Side-chain swaps in a minibinder against TEN1

The starting design was a 79-residue helical minibinder, modelled against the CST complex subunit TEN1 from Paramuricea clavata. Every structure and outcome here was computed, and none was measured in an assay.

Target: MASKEESEKTADVKYCQILSINEINSACLLYEDRAIRTWGKVISHDIHTQQAIVMDDAGEKLSVNTANIEPYGFTLGLYYNLIGDMVKSEKSIMTLQVRTVTCIDELDIDLFVKALELRRKFLNEKVT

Starting design: SFKEILDRLVLELLAALTKGNAKRDKRRLERVHRKYRAKLKRLRDEAAARGDEERFREARRAIRQADLDYDLFIQPFNQ

This is the structural model for those sequences.
Amino acid sequence: MASKEESEKTADVKYCQILSINEINSACLLYEDRAIRTWGKVISHDIHTQQAIVMDDAGEKLSVNTANIEPYGFTLGLYYNLIGDMVKSEKSIMTLQVRTVTCIDELDIDLFVKALELRRKFLNEKVT
Amino acid sequence: SFKEILDRLVLELLAALTKGNAKRDKRRLERVHRKYRAKLKRLRDEAAARGDEERFREARRAIRQADLDYDLFIQPFNQ
Repeated sequence: MASKEESEKTADVKYCQILSINEINSACLLYEDRAIRTWGKVISHDIHTQQAIVMDDAGEKLSVNTANIEPYGFTLGLYYNLIGDMVKSEKSIMTLQVRTVTCIDELDIDLFVKALELRRKFLNEKVT
Repeated sequence: SFKEILDRLVLELLAALTKGNAKRDKRRLERVHRKYRAKLKRLRDEAAARGDEERFREARRAIRQADLDYDLFIQPFNQ
């Protein structure tokens, strides 16, 4: 059993961190070059610049680079799950370089958030 | 209801986690997910057989919700 204690204790995360936009923005430099999963409402998408903006219910915004997924048909105003890497471009703009997006607008986001909170508490994740 | 099934899924996913064995935890999470997914698929297929389009769509949404919630719990055990 001794060898298995290491994997349980390392529930501290080196994997893709699941964070709200507010959590990302609150300590954005901490997440530079980190794999991040987040969610929010897509409020703008410019195919020519390959950029999107995602917003949470509190109005916090996250810049998203969509180059890796274009062409993609975002429906503005809907919620999406986004997975990618946080990249600092041009010194001051932290942007999620997205690899994967999924529309989650019709899902119960409150249940998802509750489930995330319960998971964090059980795993003793430091971000919580 | 689908909401009750999904609430129960989340509780069972949480209960599958233990502090003793990551490999066992992964297997238990997978088993819980398969169990609930299979139940939801049966409900979807029953709705399709009846031509109940609203319930069919609800079941499809519930399956996606189950997958979303499961993904939260399994992530630390997968790459």

The binder laid its first and third helices against the target helix that includes Leu111 through Leu123. Binder Val10, Leu14 and loop residue Leu17 covered target Leu111, Ala115, Leu118 and Phe122. From the third helix, Leu68 and Leu72 met target Phe112, while Phe73 and Pro76 rested on target Arg119. Binder Gln65 and Gln75 made hydrogen bonds to the target backbone, and binder Lys3, Arg64 and Asp71 formed salt bridges with target Asp108, Glu106 and Arg37, respectively. This design was the first lead, and each candidate was made by swapping binder residues in the lead of the moment.

Candidate 1. Q75T replaced a glutamine that lay against target Cys16 and Ile18 and hydrogen-bonded to the Cys16 backbone and Arg119. The model suggested that this variant may well bind far less tightly than the current lead. It had no reliable pose. Threonine is shorter and branched near the backbone, so it probably could not span both polar partners.

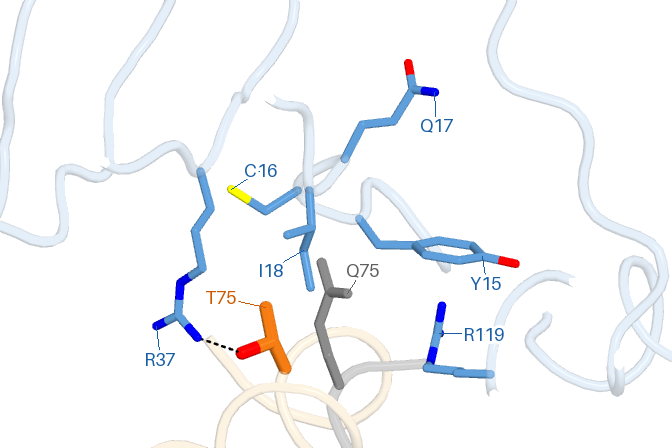
Q75T near target Cys16, Ile18 and Arg119, with the old side chain in gray, the new one in orange and target residues in blue. In every panel, a dashed line is a polar contact in that particular model; the text goes by what most predictions agree on, which may be fewer bonds.

Candidate 2. R64Y changed the third-helix arginine paired with target Glu106. Predicted affinity fell sharply relative to the current lead. The binder could not be placed with confidence. The swap removed a charge pair and introduced a rigid ring, and either could have mattered.

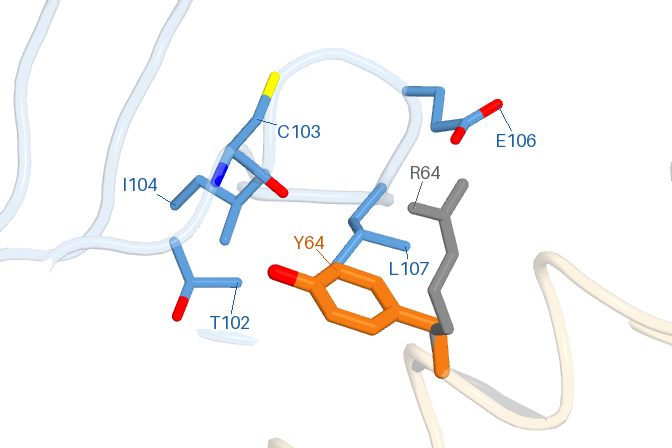
R64Y laid onto the earlier pose, near target Glu106 and Leu107.

Candidate 3. D7M+L72R combined a first-helix position that grazed target Leu111 with a central leucine touching target Ile18, Phe112, Ala115 and Leu116. The complex was predicted to form far less readily, and no dependable arrangement emerged. A long, charged arginine would plausibly suit this hydrophobic patch poorly, especially near target Arg37 and Arg119, but its effect was not separated from that of Met7.

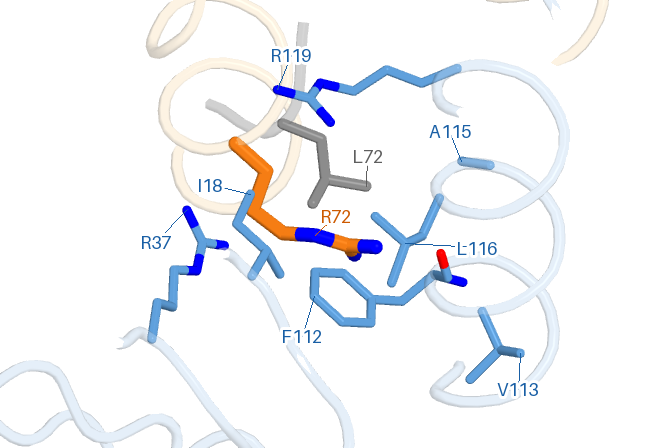
L72R laid onto the earlier pose, among target Ile18, Phe112, Ala115 and Leu116.

Candidate 4. Q65N shortened a glutamine that contacted target Leu107, Asp108 and Leu111 and hydrogen-bonded to the Asp108 backbone. On its own, this swap was expected to give much weaker binding than the current lead. Its pose was uncertain. Asparagine keeps the amide but has one methylene fewer, which suggested that reach mattered as well as chemistry.

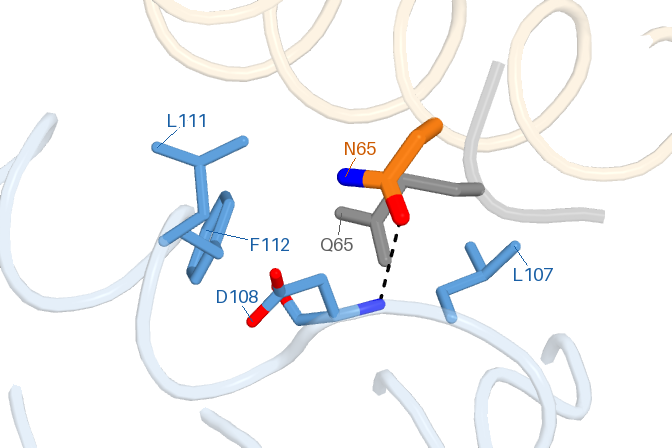
Q65N beside target Leu107, Asp108 and Leu111.

Candidate 5. R64N put a small, neutral amide in place of the arginine that bridged to target Glu106. Computed affinity dropped steeply, and the model offered no trustworthy pose. Losing the bridge may have contributed, though asparagine is also a poor helix former and could have unsettled the third helix.

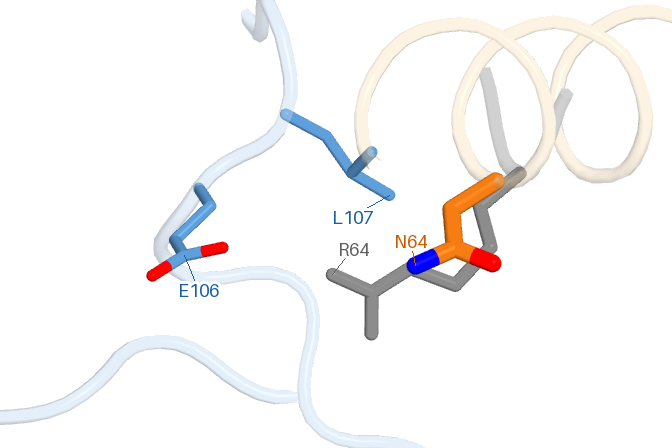
R64N beside target Glu106 and Leu107.

Candidate 6. L72V trimmed the leucine that sat among target Ile18, Phe112, Ala115 and Leu116 and whose backbone hydrogen-bonded to target Arg119. In the prediction, the complex formed far more readily, and this became the current lead. Valine gave up Ile18 but kept the other contacts and also packed against Arg119. Binder Arg64 gained target Leu107 and a hydrogen bond to the Cys103 backbone, binder Phe73 reached target Ala115, and binder Leu68 left Leu107. The smaller hydrophobic side chain probably let the helix seat more comfortably.

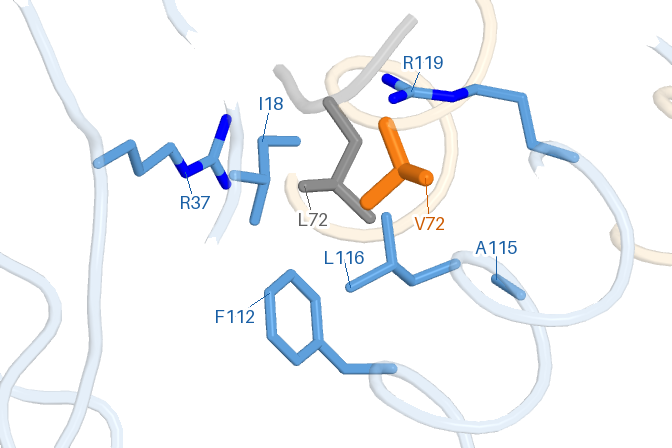
L72V among target Ile18, Phe112, Ala115, Leu116 and Arg119.

Candidate 7. K3Y+N78D altered a lysine that now only brushed target Asp108 and an asparagine with no lasting target contact. The variant was predicted to bind far less tightly than the current lead, and it lacked a credible pose. Both swaps made the binder more negative, but the sparse original contacts did not explain so large a loss.

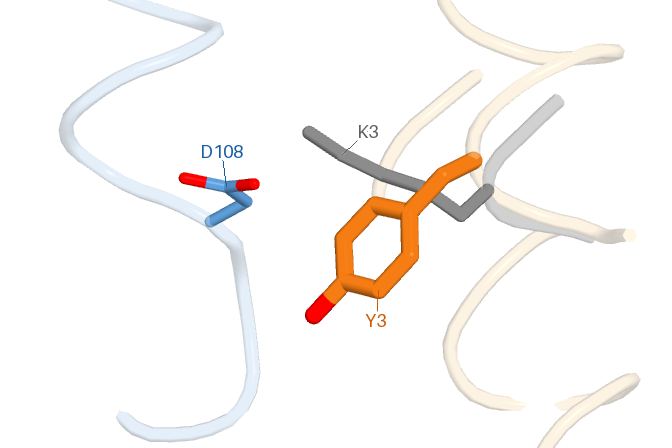
K3Y near target Asp108.

Candidate 8. K3F+L68E changed the same lysine near target Asp108, along with the leucine resting on target Phe112. Modelled affinity decreased greatly, with no convincing placement of the binder. Pressing a carboxylate against an aromatic face was a likely cost, although Phe3 could have shared the blame.

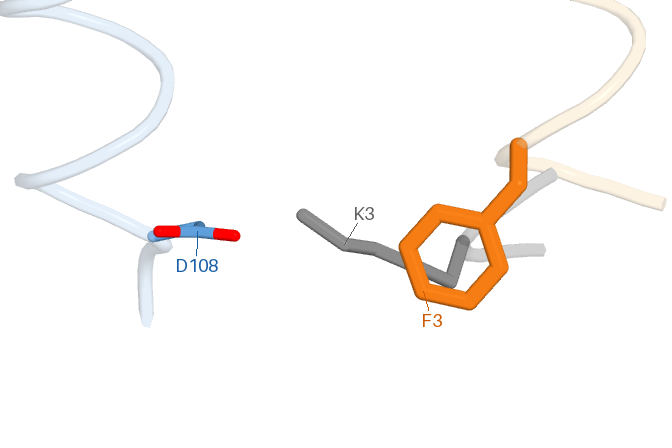
K3F laid onto the earlier pose, near target Asp108.

Candidate 9. D7E+F73Y lengthened the aspartate at the edge of target Leu111 and added a hydroxyl to the ring lying on target Ala115 and Arg119. The complex was expected to form much less readily. Its geometry was unresolved. The hydroxyl may have lacked room or a partner against the target helix, but neither swap was tested alone.

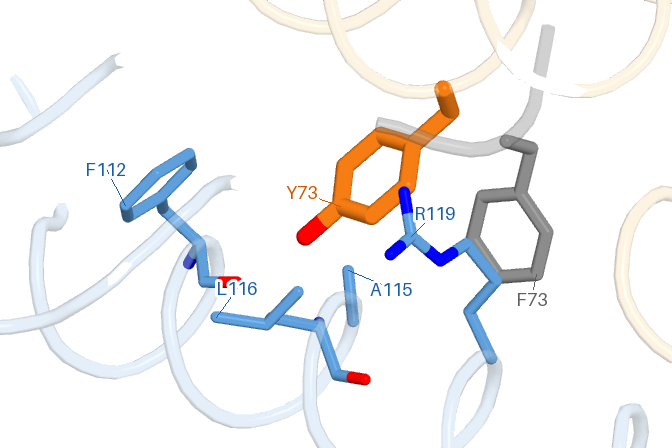
F73Y laid onto the earlier pose, near target Ala115 and Arg119.

Candidate 10. L14M+V72L replaced the leucine on target Leu118 and Phe122 and the valine on target Phe112, Ala115, Leu116 and Arg119. By prediction, this variant may well bind far more weakly than the current lead. No reliable pose was found. Restoring Leu72 undid a large gain and could have accounted for the loss, leaving the effect of Met14 unclear.

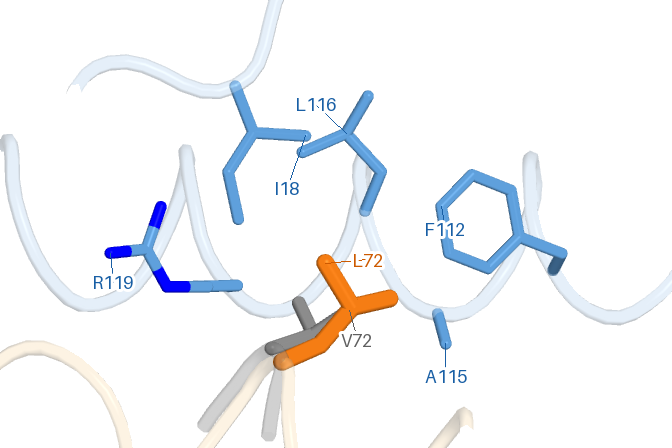
V72L among target Phe112, Ala115, Leu116 and Arg119.

Candidate 11. K19P changed a loop lysine that, in the current lead, leaned on target Phe122 and hydrogen-bonded to its backbone. Predicted affinity declined markedly. Proline made no persistent contact with the target. It lacks lysine's reach and hydrogen-bond donors, and its ring may also have forced the loop into a less suitable shape.

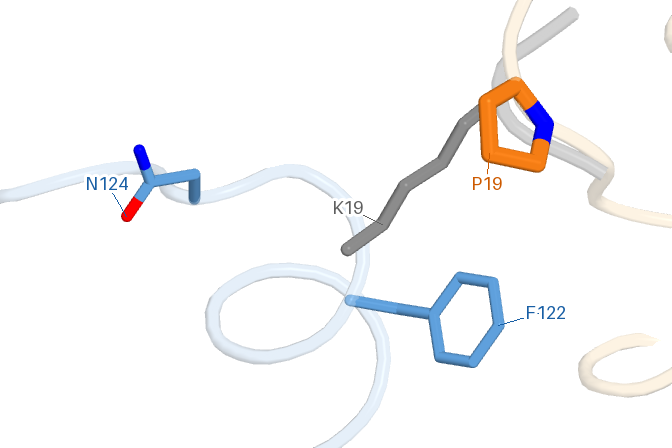
K19P near target Phe122 and Asn124.

Candidate 12. L17F enlarged the loop leucine that touched target Phe122. The modelled complex formed far less readily. Phenylalanine contacted target Arg119 and Leu123 as well as Phe122, and binder Leu68 regained target Leu107, but binder Lys19 lost its hold on Phe122. The ring may have crowded the loop out of position, so a broader contact at one residue did not improve the whole interface.

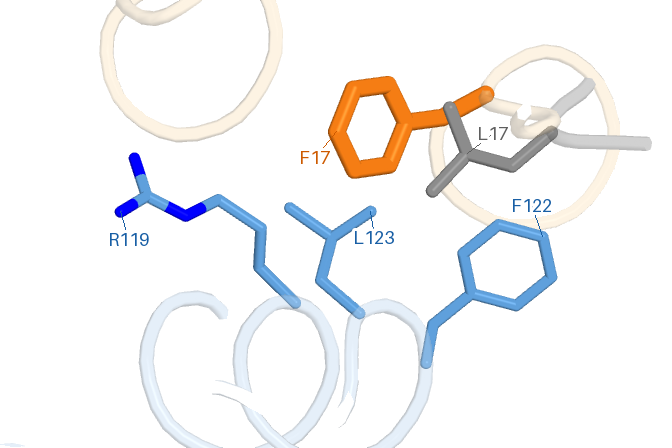
L17F against target Arg119, Phe122 and Leu123.

Candidate 13. R64Y was now made in the Val72 background, where the arginine engaged target Glu106, Leu107 and the Cys103 backbone. The variant was computed to bind much less tightly than the current lead. Tyrosine kept only the Leu107 contact. It apparently added bulk beside this target loop with nothing to offset the lost polar interactions.

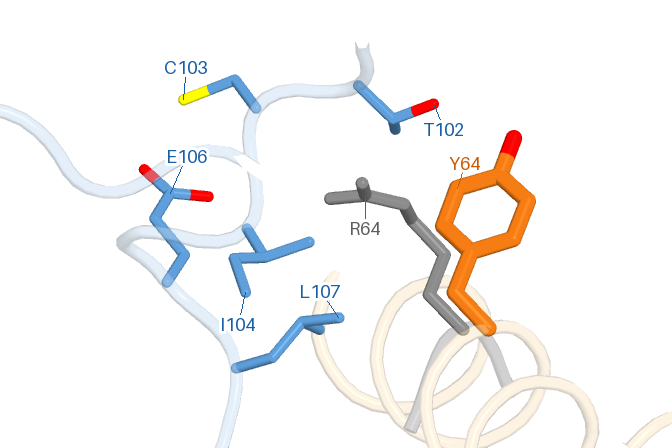
R64Y near target Cys103, Glu106 and Leu107.

Candidate 14. L68S+P76V exchanged the leucine on target Phe112 and the proline now lying on target Arg119 and Leu123. Expected affinity fell a long way, and the binder had no well-defined position. Serine would leave Phe112 less covered, while valine could reshape the end of the third helix. Either might have been responsible.

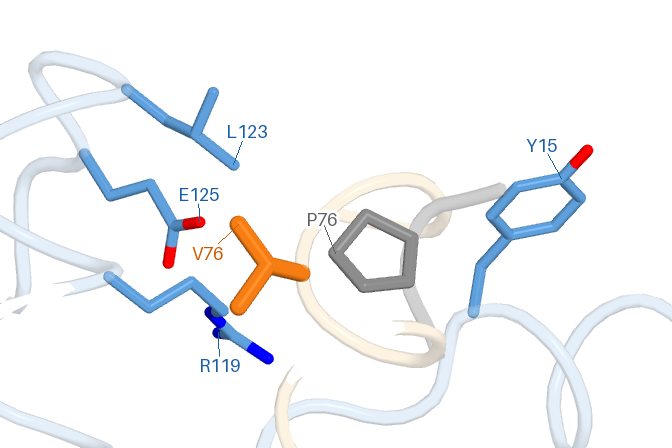
P76V laid onto the earlier pose, near target Arg119 and Leu123.

Candidate 15. L6R replaced a first-helix leucine in only glancing contact with target Leu111. The complex was predicted to form much less readily, without a dependable pose. So faint a contact did not explain the result. The leucine may have helped hold the binder's own helices together.

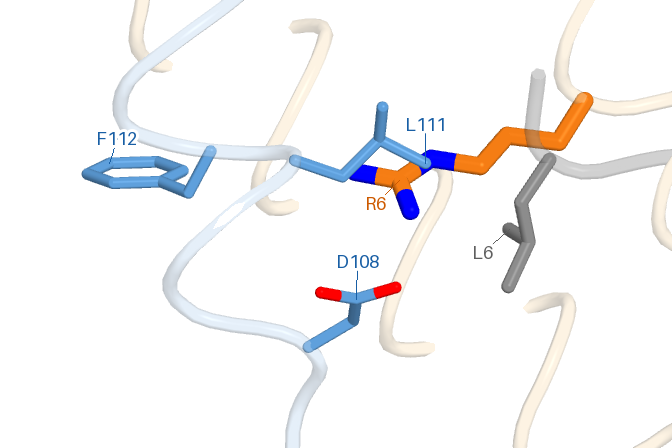
L6R near target Asp108, Leu111 and Phe112.

Candidate 16. K19Y+P76Y put tyrosines in place of the lysine on target Phe122 and the proline on target Arg119 and Leu123. The model indicated far weaker binding than for the current lead and could not settle on a pose. Two large rings may have crowded this end of the target helix, though their separate effects were unknown.

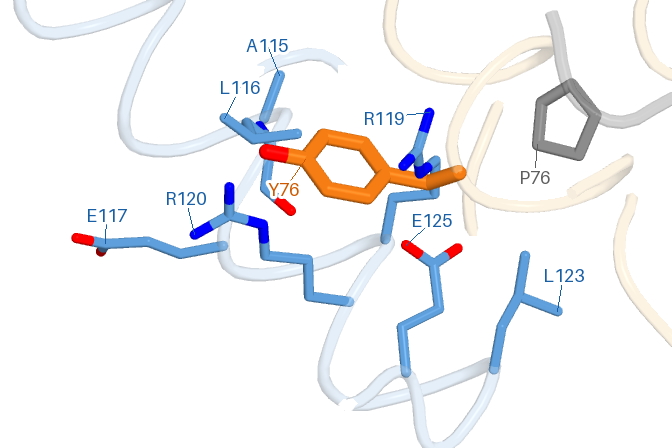
P76Y laid onto the earlier pose, near target Arg119, Arg120 and Leu123.

Candidate 17. K19R+F73Y kept a positive charge beside target Phe122 and an aromatic ring over target Ala115 and Arg119. Computed affinity decreased sharply, and the placement was unreliable. This was the second unfavorable pair containing Tyr73, which cast suspicion on the hydroxyl without isolating it.

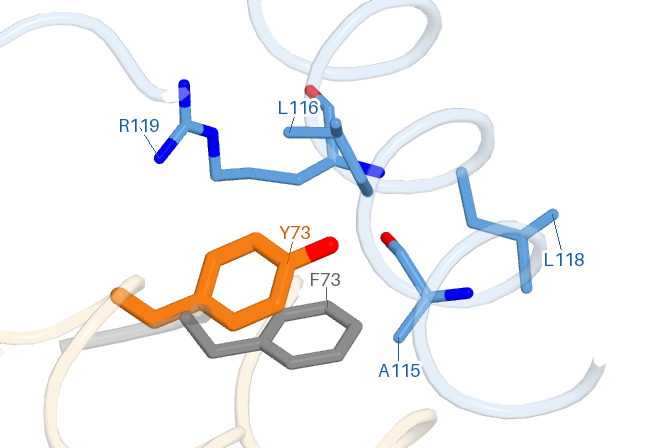
F73Y laid onto the earlier pose, near target Ala115, Leu118 and Arg119.

Candidate 18. L14Y+R64A changed the leucine on target Leu118 and Phe122 and the arginine engaging target Cys103, Glu106 and Leu107. The complex was predicted to form more readily, and the pair was carried forward as the current lead. Tyr14 touched only Leu118, and Ala64 scarcely reached Leu107. Binder Val72 gained target Ile18, binder Gln75 packed on target Cys16, and binder Phe73 traded target Arg119 for Leu118. Binder Lys19 lost its hydrogen bond to target Phe122.

The binder seemed to have reseated slightly, and neither swap could be credited alone. The Glu106 bridge was evidently dispensable in this combination. Alanine is small and favors helices, so it may have avoided costs that tyrosine and asparagine brought to position 64.

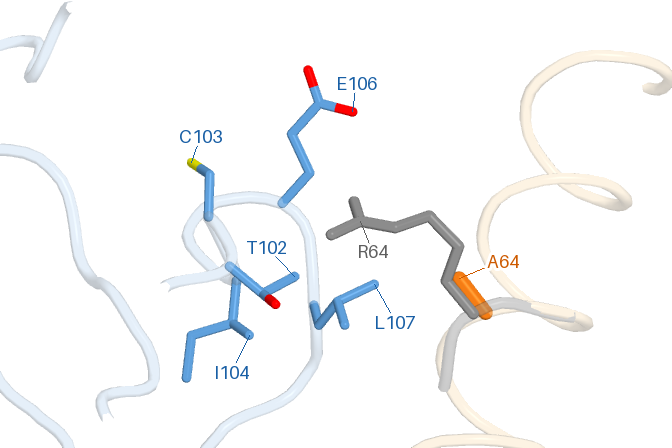
R64A near target Cys103, Glu106 and Leu107.

Candidate 19. L68I moved the branch point of the leucine resting on target Phe112. Taken alone, this swap was predicted to bind less tightly than the current lead, which was retained. Isoleucine contacted target Leu107 instead of Phe112, and binder Gln65 also picked up Leu107. With size and hydrophobicity unchanged, shape was the likely cause, as the new branching turned the contact away from the aromatic ring.

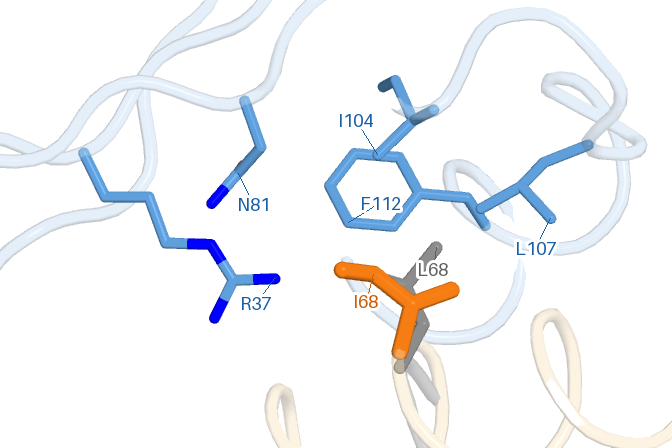
L68I near target Leu107 and Phe112.

The best design overall was candidate 18, carrying L14Y+R64A+L72V. Its interface was modelled with confidence, and it was predicted to bind far better than the starting design.

Final design: SFKEILDRLVLELYAALTKGNAKRDKRRLERVHRKYRAKLKRLRDEAAARGDEERFREARRAIAQADLDYDVFIQPFNQ

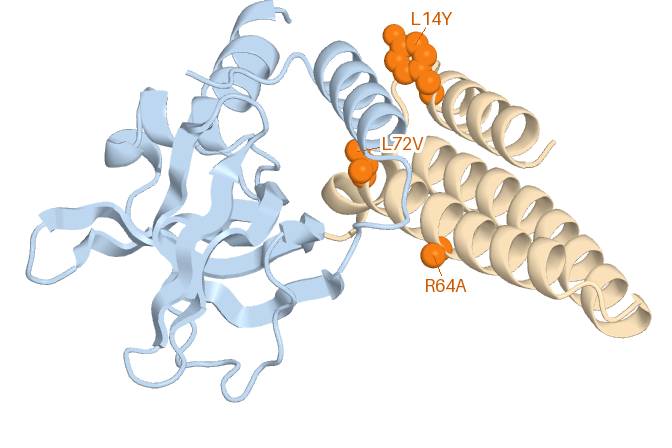
The final complex, with the target in pale blue, the binder in pale orange and the side chains that differ from the start as orange spheres.

For this target, the predictions favored a close hydrophobic fit along the helix from Leu111 to Leu123. At binder position 72, compact valine suited target Phe112, Ala115 and Leu116 better than leucine. Position 68 favored leucine against target Phe112, and position 17 favored leucine over phenylalanine against target Phe122. Binder Phe73 and Pro76 appeared worth keeping, although they were changed only in pairs. Tyr14 on target Leu118 and Ala64 were supported only together.

Around that core, the predictions favored full-length glutamines at binder positions 65 and 75, reaching the target backbone at Asp108 and Cys16. The final model also held salt bridges from binder Lys3 to target Asp108 and from binder Asp71 to target Arg37, as well as binder Val10 on target Leu111 and Ala115, but none of these was tested alone. The changes to avoid, on these predictions, were shortening either glutamine, placing tyrosine or asparagine at 64, proline at 19 or arginine at 6, and probably putting charged or small polar side chains against target Phe112.